# Designing an antibody against a Hymenobacter SgcJ/EcaC family oxidoreductase

An arginine projects from a strand of this SgcJ/EcaC family oxidoreductase from Hymenobacter, within reach of both chains of our starting antibody Fv. Helices and loops complete the site. Nothing here has been made or assayed: all structures and outcomes are computed.

Target: MKYLLVLLCLLATARAEAQNAPRAAAATDEAAVRAPIEACLRSWNRHDYTDVASYTTADVDWVTDIGMWWRGREAVQRALQTYHRGMYRHTTLRSEQLTVRLLAPGVALAHQRAYISTYYPPDGIDQEYNRDGDKQLLISYTLLRQQGQWLIAAAQVTGINQVMAAYNPVQEH

Starting Fv: VH: QVQLQESGPGLVAPSQSLSITCTVSGFELSSFAVNWVRQPPGKGLEWLGMIDSMDMEEYNSALKSRLSISKDNSKSQVFLKMNSLHTDDTARYYCARMYNWSMAYWGQGTTVTVSS VL: DIVLTQSPASLSASVGETVTITCRASGNVNKLLAWYQQKQGKSPQLLVYYASNLADGVPSRFSGSGSGTQYSLKINSLQPDDFGSYYCQHSGEPYTFGGGTKLEIK

Predicted complex (target, then binder):
């Protein structure tokens, strides 16, 4: 009887230790998943995408808020750098919220609520009717771990319709 | 459930530094932007700065040389430091969490008096 | 930087009245304008974001409107709990508060 009770206590302690280990590993993975997104945000705000290989997969997919589809790291870098020499050159991208969810070993999903400051499209006149930016975005990232490093594999940018935001049937906190 | 609580020194001498801690609960600090706002006695609200959900900082341009904001996500704490205090820095200091690009959740505030 | 000018700076009104507070921006803020209520001795509370969207739990007797540089907060059928200060805020870049409007009971 005495040795059986001691054994059950040791097993309960071992189970508690095992349950805590996954939580610590998940927190470490979440911090690691944030790093490539942070690097991407820095590239935007310094307007320089020369290091895009350090935070993207080679076959990265990028969909803009107006439906442009850039496939592969070379195309993504060239497109973003072109816009950052022009209409995005003086913009700031600000991250209000980032949520990370581990979907499977080596696979993560992240959602970023962001704000982009004012700009004028390159085909327009700098007048009020052609003013863009000064608006809110929801960006979804898919991330993969490759050889111990988390990288952005896909990004989807969606413009937030603030008129319709008040009618969202799902309450978020 | 979302809660923010400021903790500061109460009384500080001029020319010294102010340090205020915002302790948060009910949300993951690593996921949300947090702002600092102050209000001098009998006056309006003044935005001081923010730290965003990617740890990027923005500051009120008039105060930028005297301010720093940092955080420790593991402790659920945001820190405000202000150097070279003047008596005009006497105010109630708030931290506030962003939602929908507005300050939706506020702490109770902590009063700091800068006096000899 | 954007400067927000609120008017009036103060007003007196009775319970049951309707009041309007205005906020003029020095440049186009693209409806990135919020309204906050602050009761004496309390923290500010968000009322309106994006010029006209009511924050959760805010009564429908509050309404925001405006575009460009001109914005308003309207309070229908004032209640005793509505007296206090009201602040507009530019929620784009940079963040800027208006000077406030104090609403007092007549």

H: and L: mark heavy- and light-chain residues, numbered sequentially along each chain rather than by an antibody scheme. Unprefixed residues, like that arginine, R94, are the target's. Each design mutates the reference, the best design so far.

## S to T at position H:53, M to F at H:54, L to Q at L:32

Q: What happens when CDR-H2 gains a methyl group and a ring, and CDR-L1 an amide?

A: Predicted affinity is higher, and this becomes the reference. Like the methionine, H:F54 lies against R34, I37, E38, L41, S95 and L98, where a rigid ring plausibly suits the hydrocarbon surfaces; its backbone adds a hydrogen bond to R42. H:T53 retains most of serine's bonds. L:Q32 trades packing on Y115 and D134 for hydrogen bonds to Q136 and the D134 backbone. No single mutation can claim the gain.

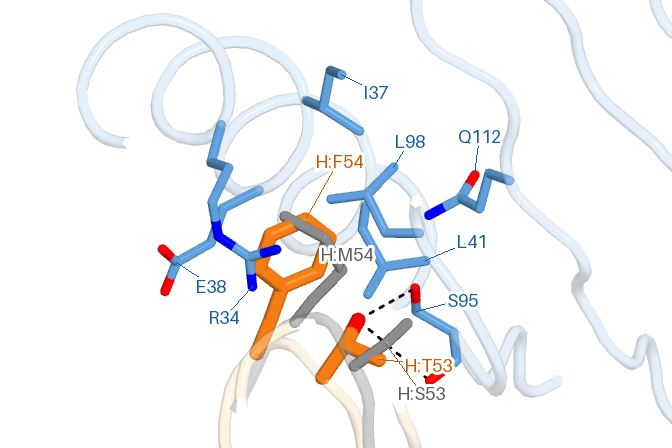
M to F at H:54 and S to T at H:53 near I37, L41 and S95, with old side chains gray, new ones orange and target residues blue. The close-ups each come from a single predicted structure, whose polar contacts are dashed; a bond that most other predictions lack is treated as absent in the text.

## S to A at position H:31, D to N at H:52, Y to W at L:49

Q: How does the antibody fare without a hydroxyl and a charge, but with a larger framework ring?

A: The combination is predicted to be harmful. H:A31 cannot make serine's side-chain bond to the L98 backbone. H:N52 loses aspartate's bond to the S95 backbone, and H:T53 loses its backbone pairing there. L:W49 reaches A165, which apparently does not compensate.

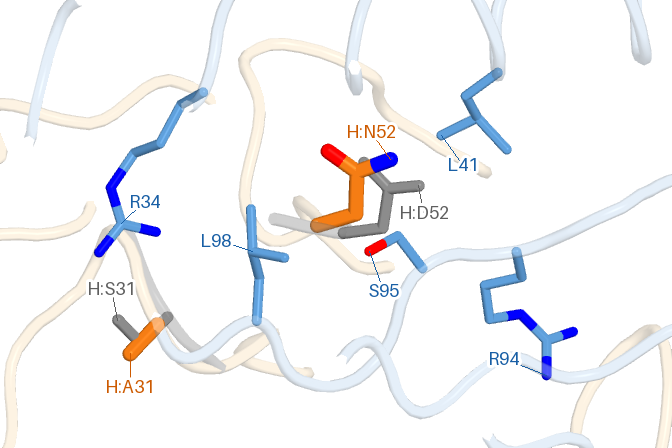
S to A at H:31 and D to N at H:52, with S95 and L98.

## A to K at position H:33, D to E at H:52, Y to V at L:50

Q: What about longer, charged heavy-chain residues and a smaller one in CDR-L2?

A: Predicted affinity is much lower, though no reliable bound structure emerges. In the reference, H:A33 pairs backbones with E96, H:D52 bonds to S95 and L:Y50 touches Q162. Lysine might crowd the strand, but that is conjecture.

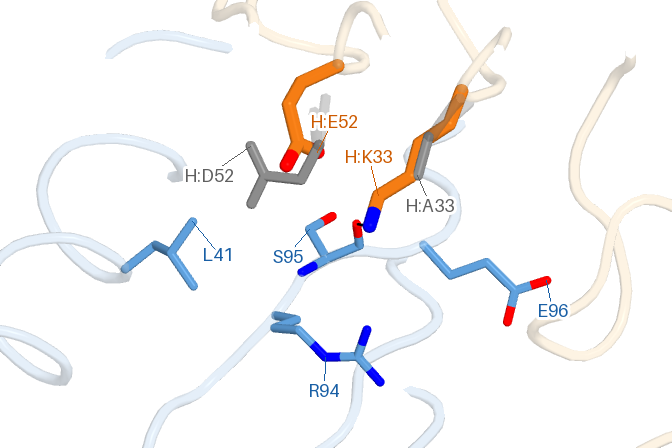
A to K at H:33 and D to E at H:52, with S95 and E96.

## D to T at position H:52, T to W at H:53

Q: Can CDR-H2 take a threonine and a tryptophan side by side?

A: The pair is predicted to be very harmful, with the antibody's placement left uncertain. Both original residues hydrogen-bond to S95, and H:T53 also rests against Q97. Tryptophan may be too bulky so close to the strand.

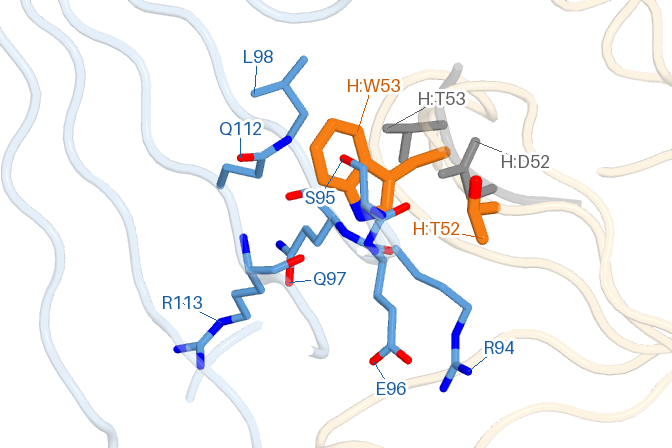
T to W at H:53 and D to T at H:52, overlaid on the reference pose near S95 and Q97.

## F to Q at position H:54, E to D at L:93

Q: What follows from an amide in CDR-H2 and a shorter acid in CDR-L3?

A: Predicted affinity is lower. H:Q54 bonds to the R34 backbone and still touches E38 and L41, but gives up the ring's packing on I37 and L98, among others. L:D93 keeps glutamate's contacts with Y115, so lost hydrophobic burial is the likelier cause.

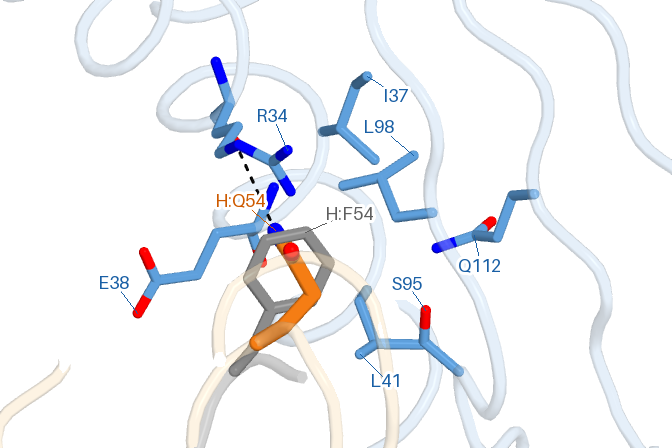
F to Q at H:54, with R34, I37, L41 and L98.

## A to V at position H:33, D to N at H:52

Q: How does a branched CDR-H1 residue combine with a neutral amide in CDR-H2?

A: Together they are predicted to be harmless, without improving on the reference. H:V33 preserves alanine's packing and backbone pairing with E96. H:N52 again loosens the hold on S95, while new contacts, including a bond from H:S30 to R34, may offset that.

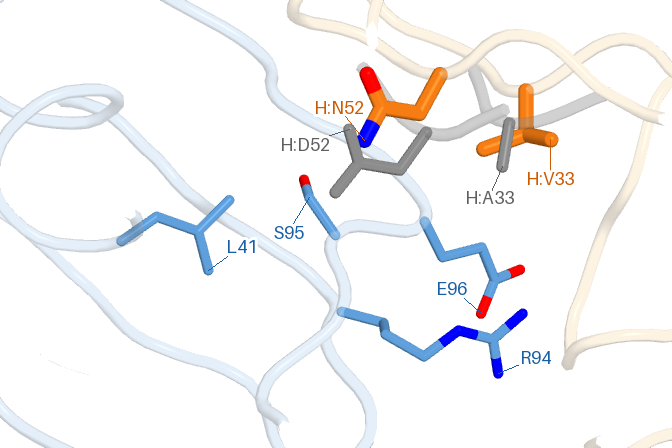
A to V at H:33 and D to N at H:52, with S95 and E96.

## F to L at position H:54, Y to L at H:99, Y to D at L:95

Q: What if three aromatic rings go at once?

A: Predicted affinity is about unchanged, so the reference stays. H:L54 still covers I37, L41 and L98, suggesting that an aliphatic group can serve here. H:L99 keeps packing on E172 and H173 but loses a hydrogen bond. L:D95 replaces tyrosine's bonds to R94 and E96 with a salt bridge to R94.

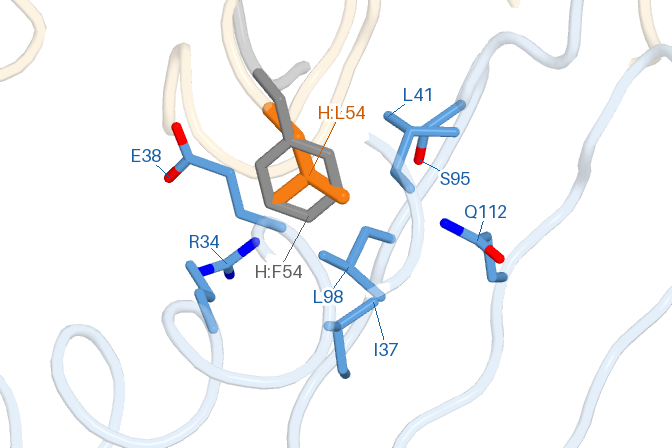
F to L at H:54, with I37, L41 and L98.

## T to K at position H:53, F to L at H:54, S to D at L:91

Q: How does that leucine do alongside new charges in CDR-H2 and CDR-L3?

A: This set is predicted to be very harmful, although the modelled complex is too uncertain to read. Leucine was tolerated in the previous design, so suspicion falls on the charges. Lysine replaces the compact H:T53 against S95 and Q97, while aspartate replaces a serine that only grazes Q136.

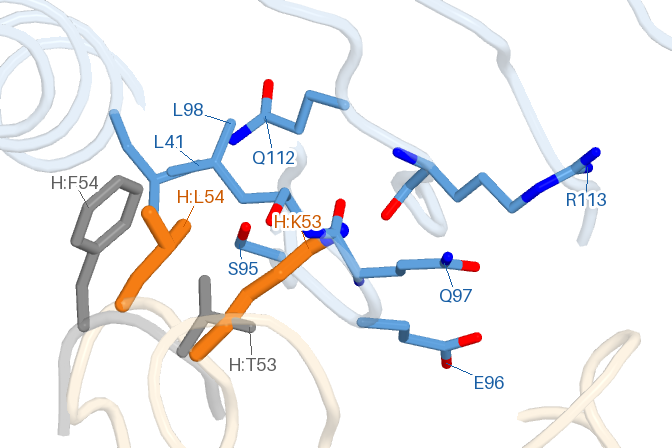
T to K at H:53 and F to L at H:54, overlaid on the reference pose near L41, S95 and Q97.

## S to N at position H:31, D to N at H:52, N to M at H:100

Q: What comes of changing all three heavy-chain loops?

A: The mutations are predicted to be harmless overall, and none is kept. H:N31 exchanges serine's side-chain bond to L98 for one to R34, retaining the backbone pairing. That may balance the S95 bonds lost again with H:N52. H:M100, like the asparagine, hardly reaches E172.

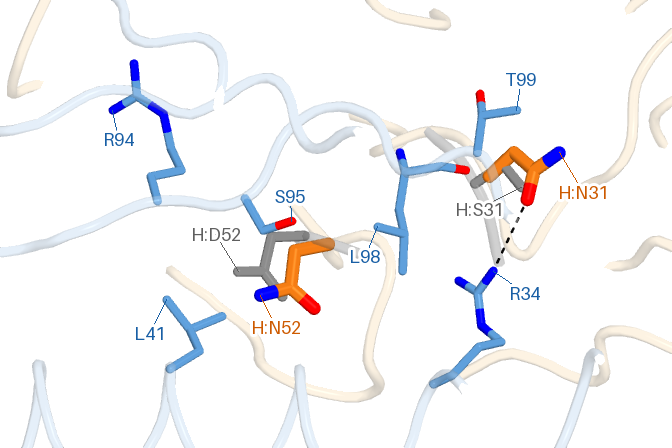
S to N at H:31 and D to N at H:52, with R34, S95 and L98.

## N to R at position L:53, S to Y at L:91

Q: What do larger side chains in CDR-L2 and CDR-L3 do?

A: They are predicted to be helpful, and both enter the reference. Asparagine bonded to the Q162 backbone; L:R53 instead bonds to the backbone at A166, N168 and V170. Arginine's reach and multiple donors suit a loop offering carbonyl oxygens. L:Y91 only brushes R94 and Q136, so arginine seems the likelier contributor.

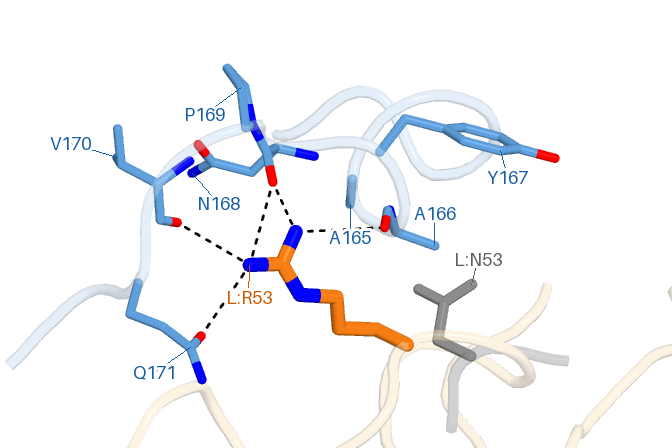
N to R at L:53, with A166, N168 and V170.

## S to T at position H:30, S to M at L:52, E to Y at L:93

Q: What happens when two serines grow and an acid becomes aromatic?

A: Predicted affinity is higher, making this the new reference. H:T30 adds a backbone bond to its packing on R34. L:M52 lies on A166 and Y167, where serine made little contact. L:Y93 gives up backbone bonds to Y115 and D134, but packs on both Y115 and E96 and hydrogen-bonds to the latter. Removing an acid near E96 and D134 may also ease repulsion.

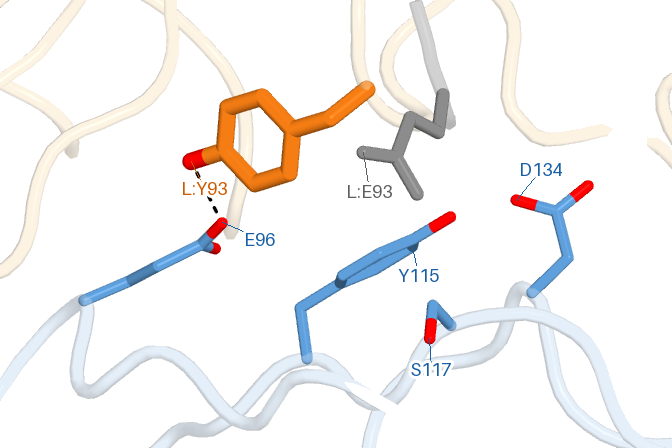
E to Y at L:93, with E96, Y115 and D134.

## S to W at position H:31, A to Y at H:33

Q: Is there room for two large rings in CDR-H1?

A: Predicted affinity is far lower. H:W31 spreads over E30, R34, L98 and V100 but lacks serine's side-chain hydrogen bonds. H:Y33 loses the backbone pairing with E96, and H:T53 stops packing on S95 and Q97. The bulk seems to pry the loops off the strand.

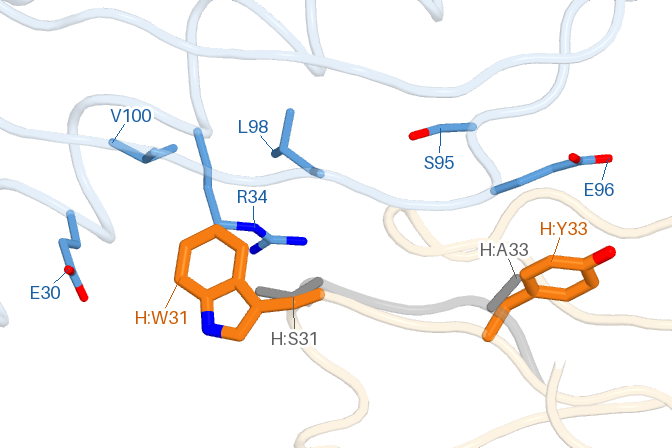
S to W at H:31 and A to Y at H:33, with R34, E96 and L98.

## T to S at position H:53, Y to N at L:50

Q: What about trimming side chains in CDR-H2 and CDR-L2?

A: The trimming is predicted to be very harmful. H:S53 hydrogen-bonds well but loses threonine's packing on S95 and Q97. L:N50 scarcely meets A165 and A166, which tyrosine covered. Bonds to R34, R42 and R94 vanish elsewhere. Lost packing may matter, though the contacts do not clearly explain so large a drop.

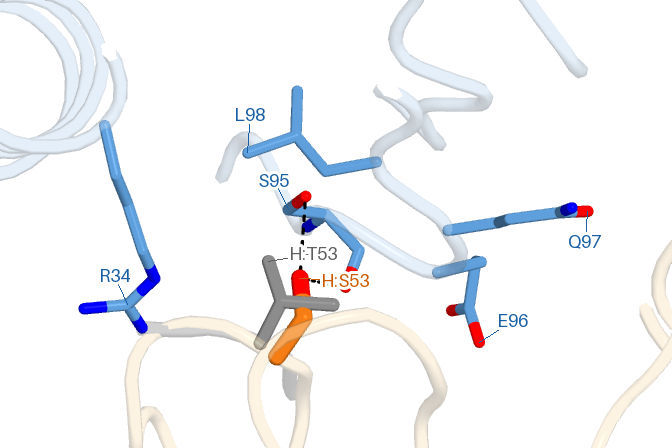
T to S at H:53, with S95 and Q97.

## D to E at position H:52, N to D at L:30, Y to W at L:95

Q: How do three conservative substitutions fare?

A: Predicted affinity is lower. H:E52 still bonds to S95, L:D30 still touches Q162, and L:W95 stays marginal to E96. These contacts offer no explanation, but elsewhere H:M56 and H:E57 let go of R94, and L:Y93 loses its bond to E96.

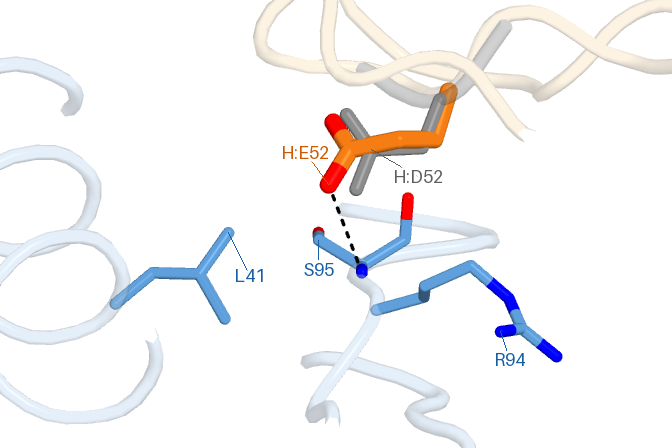
D to E at H:52, with R94 and S95.

## What the predictions favor

The best design is the reference that introduced H:T30, L:M52 and L:Y93. It also carries H:T53, H:F54, L:Q32, L:R53 and L:Y91. Its interface is modelled with confidence, and its predicted affinity is far higher than the starting antibody's.

Final Fv: VH: QVQLQESGPGLVAPSQSLSITCTVSGFELTSFAVNWVRQPPGKGLEWLGMIDTFDMEEYNSALKSRLSISKDNSKSQVFLKMNSLHTDDTARYYCARMYNWSMAYWGQGTTVTVSS VL: DIVLTQSPASLSASVGETVTITCRASGNVNKQLAWYQQKQGKSPQLLVYYAMRLADGVPSRFSGSGSGTQYSLKINSLQPDDFGSYYCQHYGYPYTFGGGTKLEIK

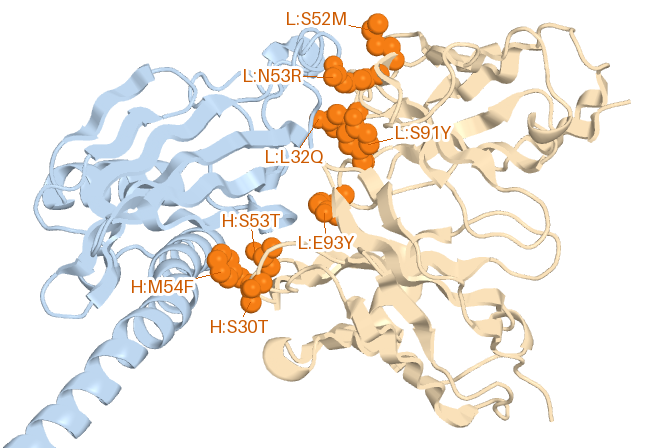
The final complex, with the target pale blue, the antibody pale orange and mutated side chains as orange spheres.

The predictions favor compact residues along the strand from R94 to L98: a small hydrogen-bonding side chain at H:31, alanine or valine at H:33, and threonine at H:53. Aspartate at H:52 bonds to S95, though asparagine is sometimes tolerated. H:54 needs a hydrophobe, phenylalanine or perhaps leucine, against I37, L41 and L98. H:E58's salt bridge to R94 and H:W101's packing on R113, Q136 and I160 persist, but neither residue was varied.

On the light chain, the favored combination has tyrosine at L:93 against E96 and Y115, tyrosine and methionine at L:50 and L:52 covering A165 to Y167, and arginine at L:53 bonding to the loop's backbone. Since mutations came in groups, individual roles remain inferences. The predictions argue against bulky or long charged residues at H:33 and H:53, tryptophan at H:31, a polar H:54, and a smaller side chain at L:50.